The target is a transposase from Enterobacterales.

Target sequence: SHRGSLLLCELIIRWPSLQQLKRARRDTIRNFLNAKGGRAMALTEQRVASIDNAIPLTTDPSVIEANALMATALATQIKVVSEIIKTYDERIEALFDTLPDAELFKSLPGMGPCMGPRMLAALGDNRDRFNSAEEIQNYAGIAPVTERSGQKSWVHWRWQCAKFVRQTFVEWAAKTVNSSYWARLYYQGLREKGKSHQSAIRALAFKWIRIIYRCWKARTQYDEAKYLLALEARHSPLLGNDSNLLIVF

Starting minibinder sequence: MDKFFELSRRFIRLFLRLMDAEEKGNYKEAKKDLDEIEKLFEELKKSFFKDSSSDSTSSDKEKKQFKELAELYFKAKYYFRLFEKKKDKKDKKD

Predicted starting complex, target first:
């Protein structure tokens, strides 16, 4: 988790080089780790033992000092960015329950207190922005896209907004595998046919976008039981055949 | 220090100003700060993707940093829209 990363940043800021860290008294390090990072004494002892076994990359004092200054600067930046992100997450969560679409997003599987607000951020507040589920799918880049330059994956960073939206839908779809019956069956079926995890999740996200669009446009909550009945009524392969019904039940 | 890291530092400082303006309820200053952040984010993108040959020399840390800064930027834009809507509702009641 990010908590372990912040502890590492605090350690680097206090002892910016391995040489400095090895010189510190073990009790001093132990107390620091307990004060900054936690409650698990076994984990603290593992970390202290790792210091004793660490091998420096260099002994050149000039290189060590330059690297220590750079490490401190980078660790400080990471710490500040993490704190700012946490603040915005908390602010967004605090406002989410006051928004008109909150109950709609809460009705969807996998839309816990963190994902619901993120999804609302990804879609925005203007329903008229999208006139079909296909427009959301295209905006998020969920459909397969042939890499035109192929050799330069970083070229696509210019589509940061679309990337955030894609990640949001993909991460949400992954959460629904354990919280929605039809989503689990659909995912498992694709994996049994040999599709990769990522490919199966993108396909699942594609279907979820059609469902969320209908709910969002109609201002209605998602109802898993009602959706399952509709799938059953049209004999959808998502529910499987008679032999698979025995497994499901 | 590399241009990307200097831009990143300036970017982070602007967010501290934006957060302060938002905490004080100063919509006008928050909007101004967010506009400056948007301009700097475009520069940050150009610095990160500037040269095909230099892209191969980008560290994994720089890529992770850029991803985190982009995430922060989009969350802040969304929060500002909510902040703006909250202000409009309050003004209407008055």
């Amino acid at each position: 988790s990010h908590r372990g990363s912040l502890l590492l940043c605090e350690l680097i800021i206090r002892w910016p080089s391995l040489q400095q860290l090895k010189r510190a008294r073990r009790d001093t390090i132990r107390n620091f780790l307990n004060a900054k990072g936690g409650r698990a004494m076994a984990l603290t002892e593992q970390r202290v033992a790792s210091i004793d076994n660490a091998i420096p990359l260099t002994t050149d004092p000039s290189v060590i000092e330059a690297n220590a200054l750079m490490a401190t600067a980078l660790a400080t930046q990471i710490k500040v960015v993490s704190e700012i992100i946490k603040t915005y997450d908390e602010r967004i969560e605090a406002l989410f329950d006051t928004l008109p679409d909150a109950e709609l997003f809460k009705s969807l599987p996998g839309m816990g207190p963190c994902m619901g607000p993120r999804m609302l951020a990804a879609l925005g507040d203007n329903r008229d922005r999208f006139n079909s589920a296909e427009e959301i799918q295209n905006y998020a880049g969920i459909a397969p896209v042939t890499e035109r330059s192929g050799q330069k994956s970083w070229v696509h960073w210019r589509w940061q907004c679309a990337k955030f939206v894609r990640q949001t839908f993909v991460e949400w779809a992954a959460k629904t595998v354990n919280s929605s019956y039809w989503a689990r069956l659909y995912y498992q079926g694709l994996r049994e046919k040999g599709k990769s995890h990522q490919s199966a999740i993108r396909a699942l996200a594609f279907k979820w976008i059609r469902i969320i669009y209908r709910c969002w446009k109609a201002r209605t909550q998602y109802d898993e039981a009602k959706y399952l009945l509709a799938l059953e009524a049209r004999h959808s392969p998502l529910l499987g055949n008679d032999s698979n019904l025995l497994i499901v039940f | 220090m590399d241009k990307f890291f200097e831009l990143s530092r300036r970017f982070i400082r602007l967010f501290l100003r934006l957060m302060d303006a938002e905490e004080k309820g100063n919509y006008k200053e928050a909007k101004k700060d967010l506009d400056e952040i948007e301009k700097l984010f475009e520069e940050l993108k150009k610095s990160f993707f500037k040269d095909s040959s230099s892209d191969s020399t980008s560290s994994d840390k720089e890529k992770k940093q850029f991803k985190e800064l982009a995430e922060l930027y989009f969350k802040a834009k969304y929060y500002f829209r909510l902040f703006e809507k909250k202000k409009d509702k309050k003004d209407k009641k008055d």

All structures and binding outcomes described here were predicted by computation, and none was measured in an assay.

The first variant carried L82R, in the binder's third helix, where leucine had packed against target L95 and L99. The calculation strongly disfavored it. No reliable binding pose emerged, probably because a charged side chain is costly to bury among leucines that cannot replace its hydrogen bonds to water.

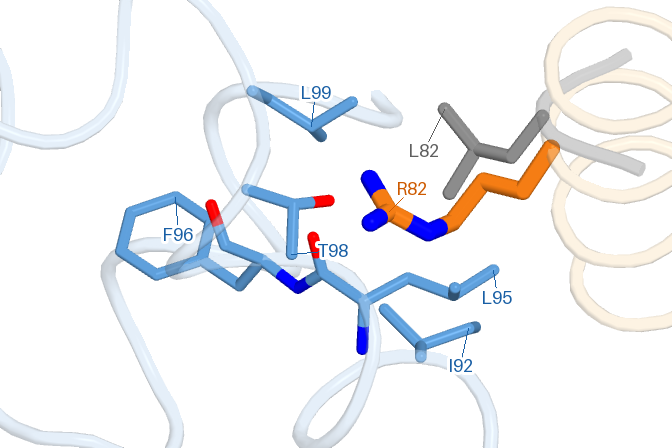
Binder mutation L82R near target L95, F96 and L99, with the old side chain gray, the new one orange and target residues blue. In every panel, a dashed line is a polar contact in that particular model; a bond that most other predictions lack is treated as absent in the text.

F41H changed a phenylalanine in the second helix that had no consistent contact with the target. This variant scored level with the parent sequence and was not kept. Histidine made no lasting contact either, and a few new contacts elsewhere brought no net benefit.

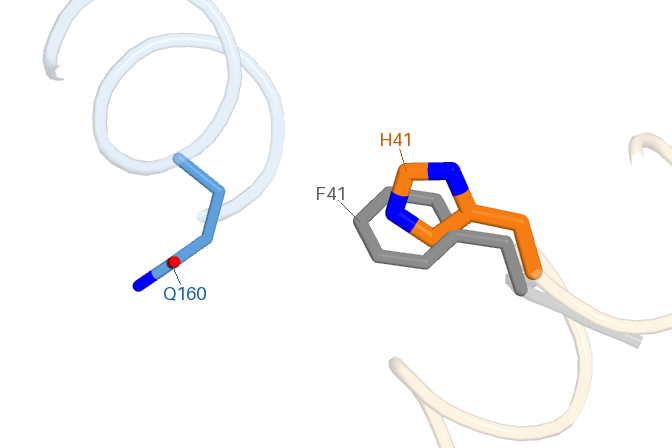
Binder mutation F41H, with target Q160.

In the first helix, F5W enlarged an aromatic side chain that had rested on target L74. The modelled interface deteriorated sharply. The binder could no longer be placed with confidence, which suggests that the larger indole ring did not fit where a phenyl ring had.

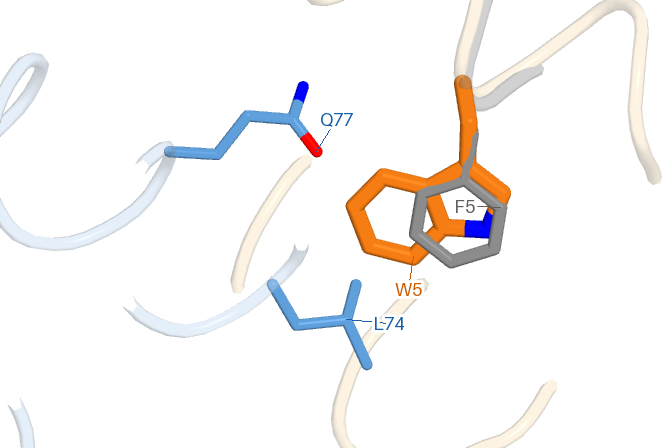
Binder mutation F5W beside target L74 and Q77.

K85H replaced a third-helix lysine that had formed a salt bridge with target D125. The calculation was indifferent, and lysine stayed. Histidine lost the salt bridge but packed against target L120 and D125, so the added packing may have offset the lost charge pair.

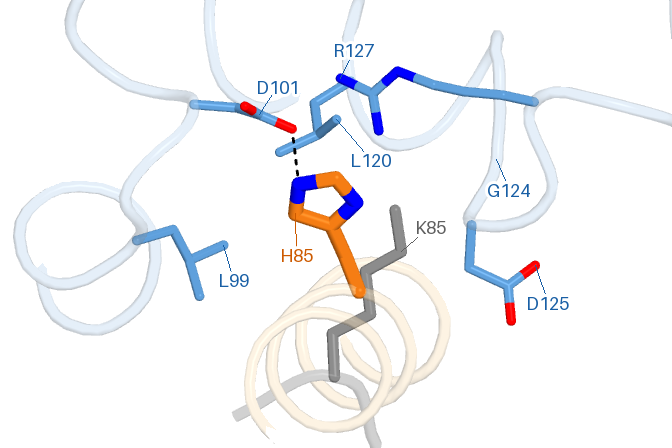
Binder mutation K85H near target L120, G124 and D125.

L72, also in the third helix, lay against target I84, I85 and Y88, and was mutated in L72W. The variant scored far below the parent sequence. It had no dependable pose. Leucine probably filled this hydrophobic site already, leaving too little room for a broad, rigid tryptophan.

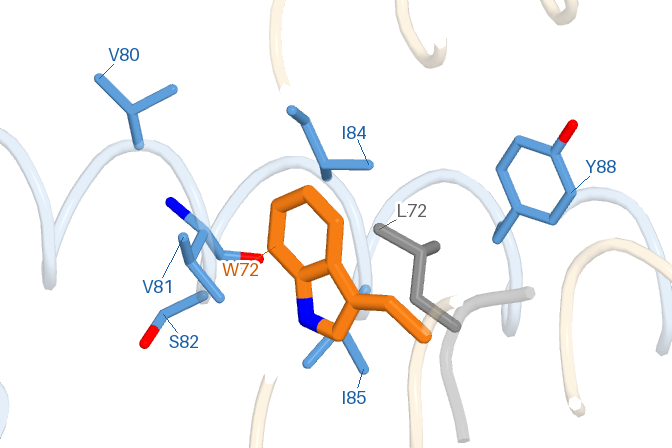
Binder mutation L72W among target I84, I85 and Y88.

L34F altered a second-helix leucine that made no persistent contact with the target. The calculation favored the mutation, and it entered the parent sequence. Phenylalanine also stayed clear of the target, so the contacts do not explain the gain. An effect on the packing of the binder's own helices is one possibility.

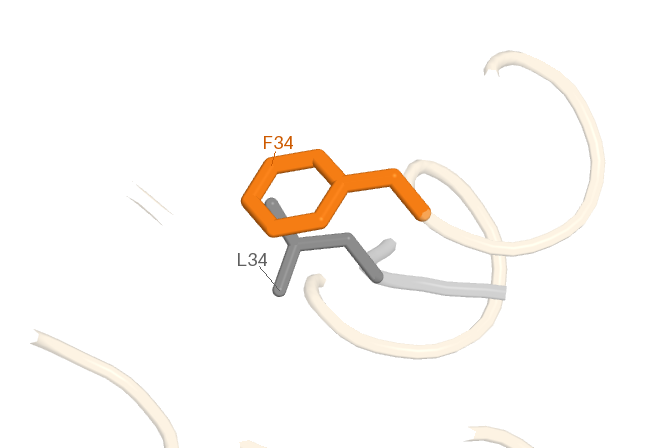
Binder mutation L34F, with no target residue close enough to be drawn.

F74K put lysine in place of a third-helix phenylalanine that touched target C161. This variant was heavily disfavored, and no credible pose was found for it. The added positive charge may have been unwelcome near target arginines such as R118 and R129, although without a pose the cause remains uncertain.

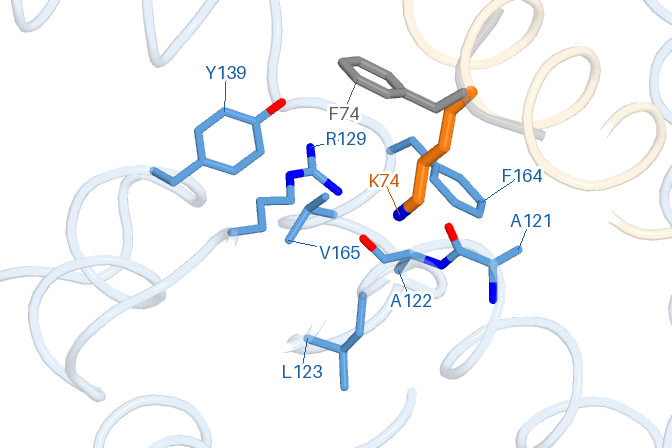
Binder mutation F74K near target A121, R129 and F164.

Y78T shortened a third-helix side chain that had packed against target I92, L120 and A121. The modelled interface improved, and the mutation was carried forward. The binder shifted its pose, with threonine contacting target I92, P117, R118 and A121. Binder Q65 gained a hydrogen bond to target Q77 and packing against Q77 and I78, while binder E22 lost its salt bridge to target R91. Removing the bulky ring may have let the whole helix settle more comfortably.

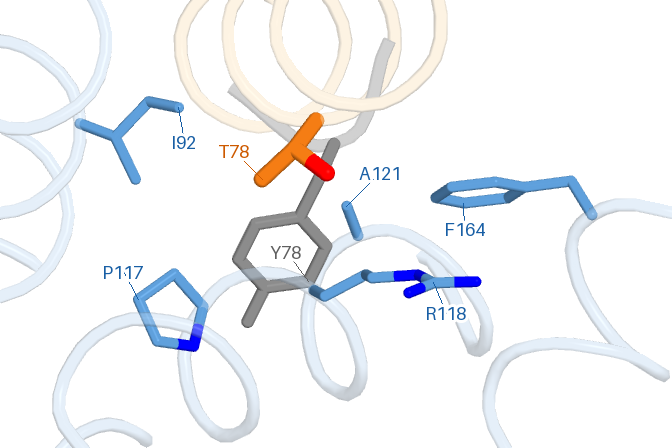
Binder mutation Y78T, with target I92, P117, R118 and A121.

Q65H changed the third-helix glutamine that now lay against target Q77 and I78. The variant scored about the same as the parent sequence and was set aside. Histidine preserved the hydrogen bond to target Q77 and also reached L74, but two polar contacts with target R91 were lost elsewhere. Either side chain seemed able to combine hydrogen bonding with packing here.

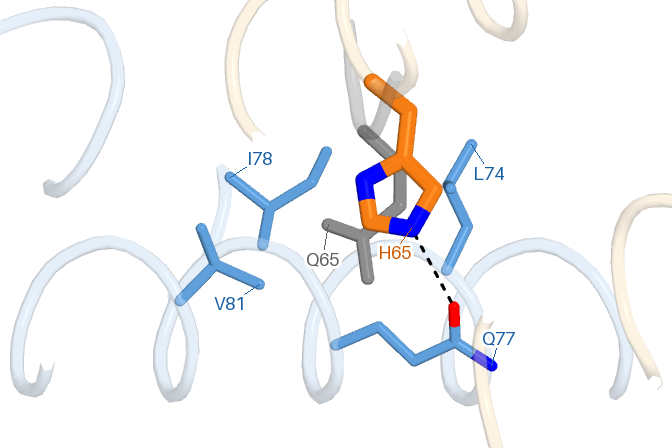
Binder mutation Q65H beside target L74, Q77 and I78.

In the first helix, M19V replaced a methionine that packed against target I84, T87, Y88 and R91 and made a backbone hydrogen bond with R91. The modelled interface neither improved nor deteriorated appreciably, and methionine was retained. The shorter valine only grazed target I84, Y88 and R91, while binder E22 regained its salt bridge to R91. That may have compensated, or methionine's extensive contacts may have contributed less than they appeared to.

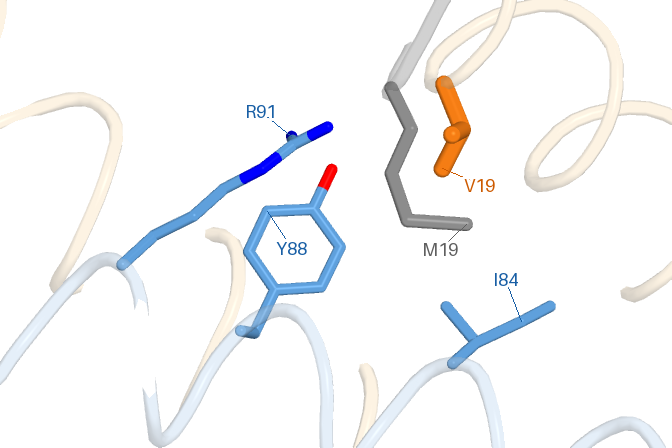
Binder mutation M19V near target I84, Y88 and R91.

K75P targeted a third-helix lysine that lay on target I85 and formed a salt bridge with target D89. The calculation placed it far below the parent sequence. No trustworthy pose remained. Proline removed the charge and, having no backbone amide hydrogen, probably also disturbed the main binding helix. The variant could not separate these two effects.

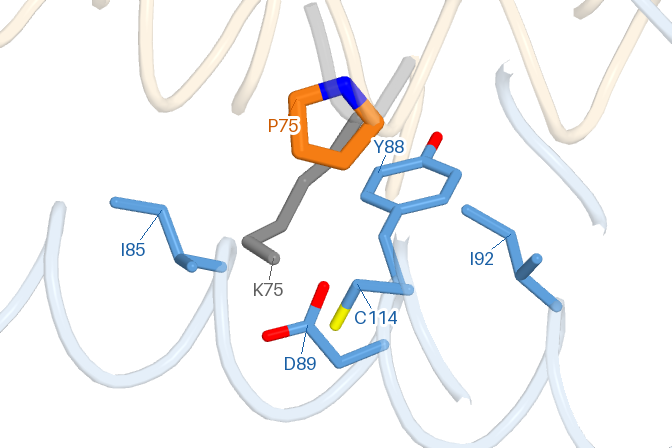
Binder mutation K75P, with target I85, Y88 and D89.

F74Q returned to binder F74, which in the current parent sequence rested on target F164. The variant scored above the parent sequence and replaced it. Glutamine made only light contact with target R118, F164 and Q167, and binder R81 lost both a hydrogen bond to the backbone of target A121 and a close approach to the like-charged R129. A neutral polar side chain may suit this partly charged edge better than either an aromatic ring or a cation. Lysine had been tried before the pose shifted, however, so the comparison was imperfect.

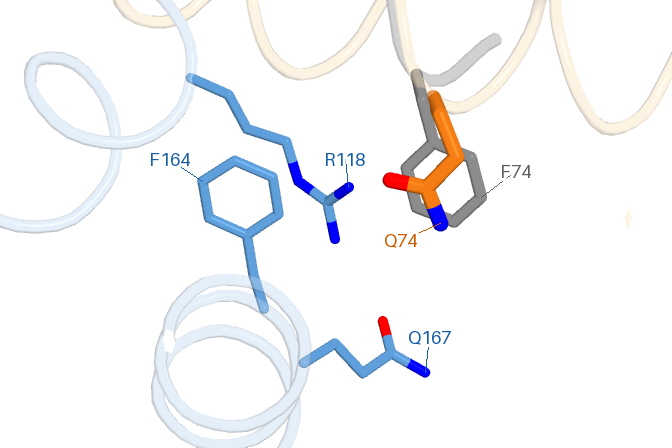
Binder mutation F74Q near target R118, F164 and Q167.

K85I revisited binder K85, which by then touched only target G124 and no longer paired with D125. The mutation was favored by the calculation and was adopted. Isoleucine packed against target L99, L120, G124 and D125, and binder K86 also came to rest on L99. A branched hydrocarbon probably complemented the two target leucines better than lysine did. The earlier histidine had been more polar and had displaced an intact salt bridge, which may explain why it brought no gain.

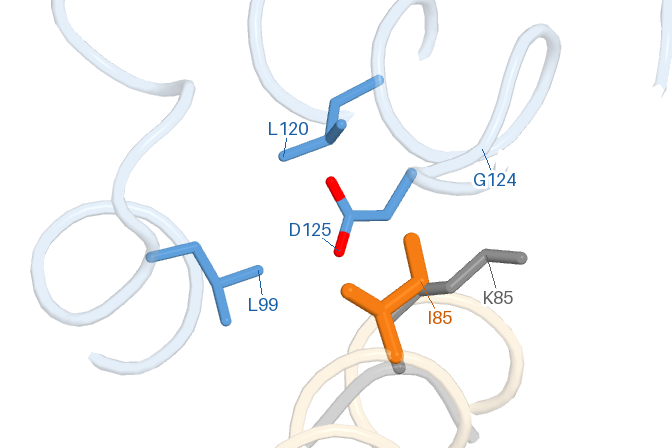
Binder mutation K85I among target L99, L120, G124 and D125.

M19L exchanged the first-helix methionine, then in contact with target T87, Y88 and R91, for leucine. The calculation showed no real preference, so the parent sequence stood. Leucine reproduced the packing and the backbone hydrogen bond, and binder Y79 gained a hydrogen bond to target R91. Together with the valine result, this suggested a position tolerant of different aliphatic side chains.

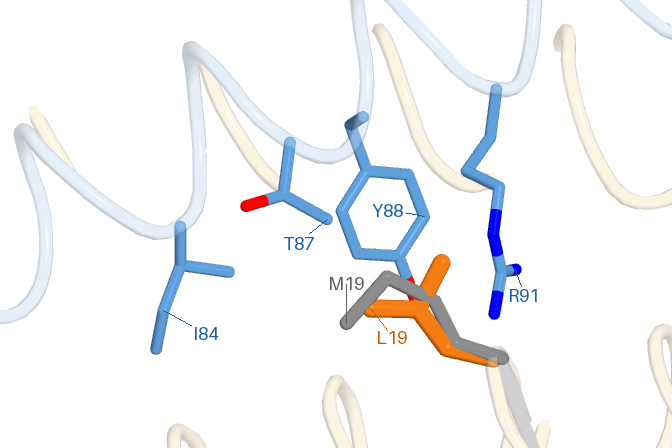
Binder mutation M19L beside target T87, Y88 and R91.

The best design combined L34F, Y78T, F74Q and K85I. It scored far above the starting minibinder, and its interface was predicted with confidence.

Final sequence: MDKFFELSRRFIRLFLRLMDAEEKGNYKEAKKDFDEIEKLFEELKKSFFKDSSSDSTSSDKEKKQFKELAELYQKAKTYFRLFEIKKDKKDKKD

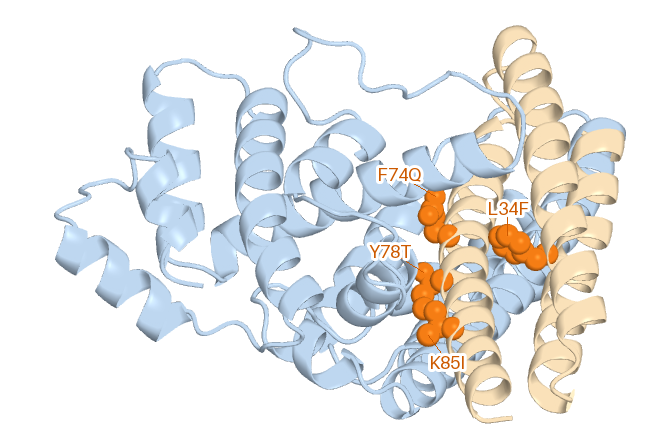
The final complex, with the target pale blue, the binder pale orange and the side chains that differ from the start as orange spheres.

On this target, the predictions favor a binder that covers a long, largely hydrophobic helical surface with closely fitted side chains. The binder's first and third helices carried the interface. Binder F5 covered target L74, binder L72 met target I84, I85 and Y88, and binder L82 lay among target L95, F96, L99 and L120. Binder I12, L16, L69 and Y79 extended this packing, though they were never varied. Binder K75 supplied a positive charge opposite target D89.

The calculations also favor a small residue such as threonine at binder position 78, neutral polar glutamine at 74, and hydrophobic isoleucine at 85, facing target L99 and L120. Phenylalanine was preferred at binder position 34, away from the target, while positions 19, 41 and 65 tolerated the replacements tried. What the predictions argue against is tryptophan at binder positions 5 and 72, positive charge at 74 and 82, and proline at 75, within the main binding helix.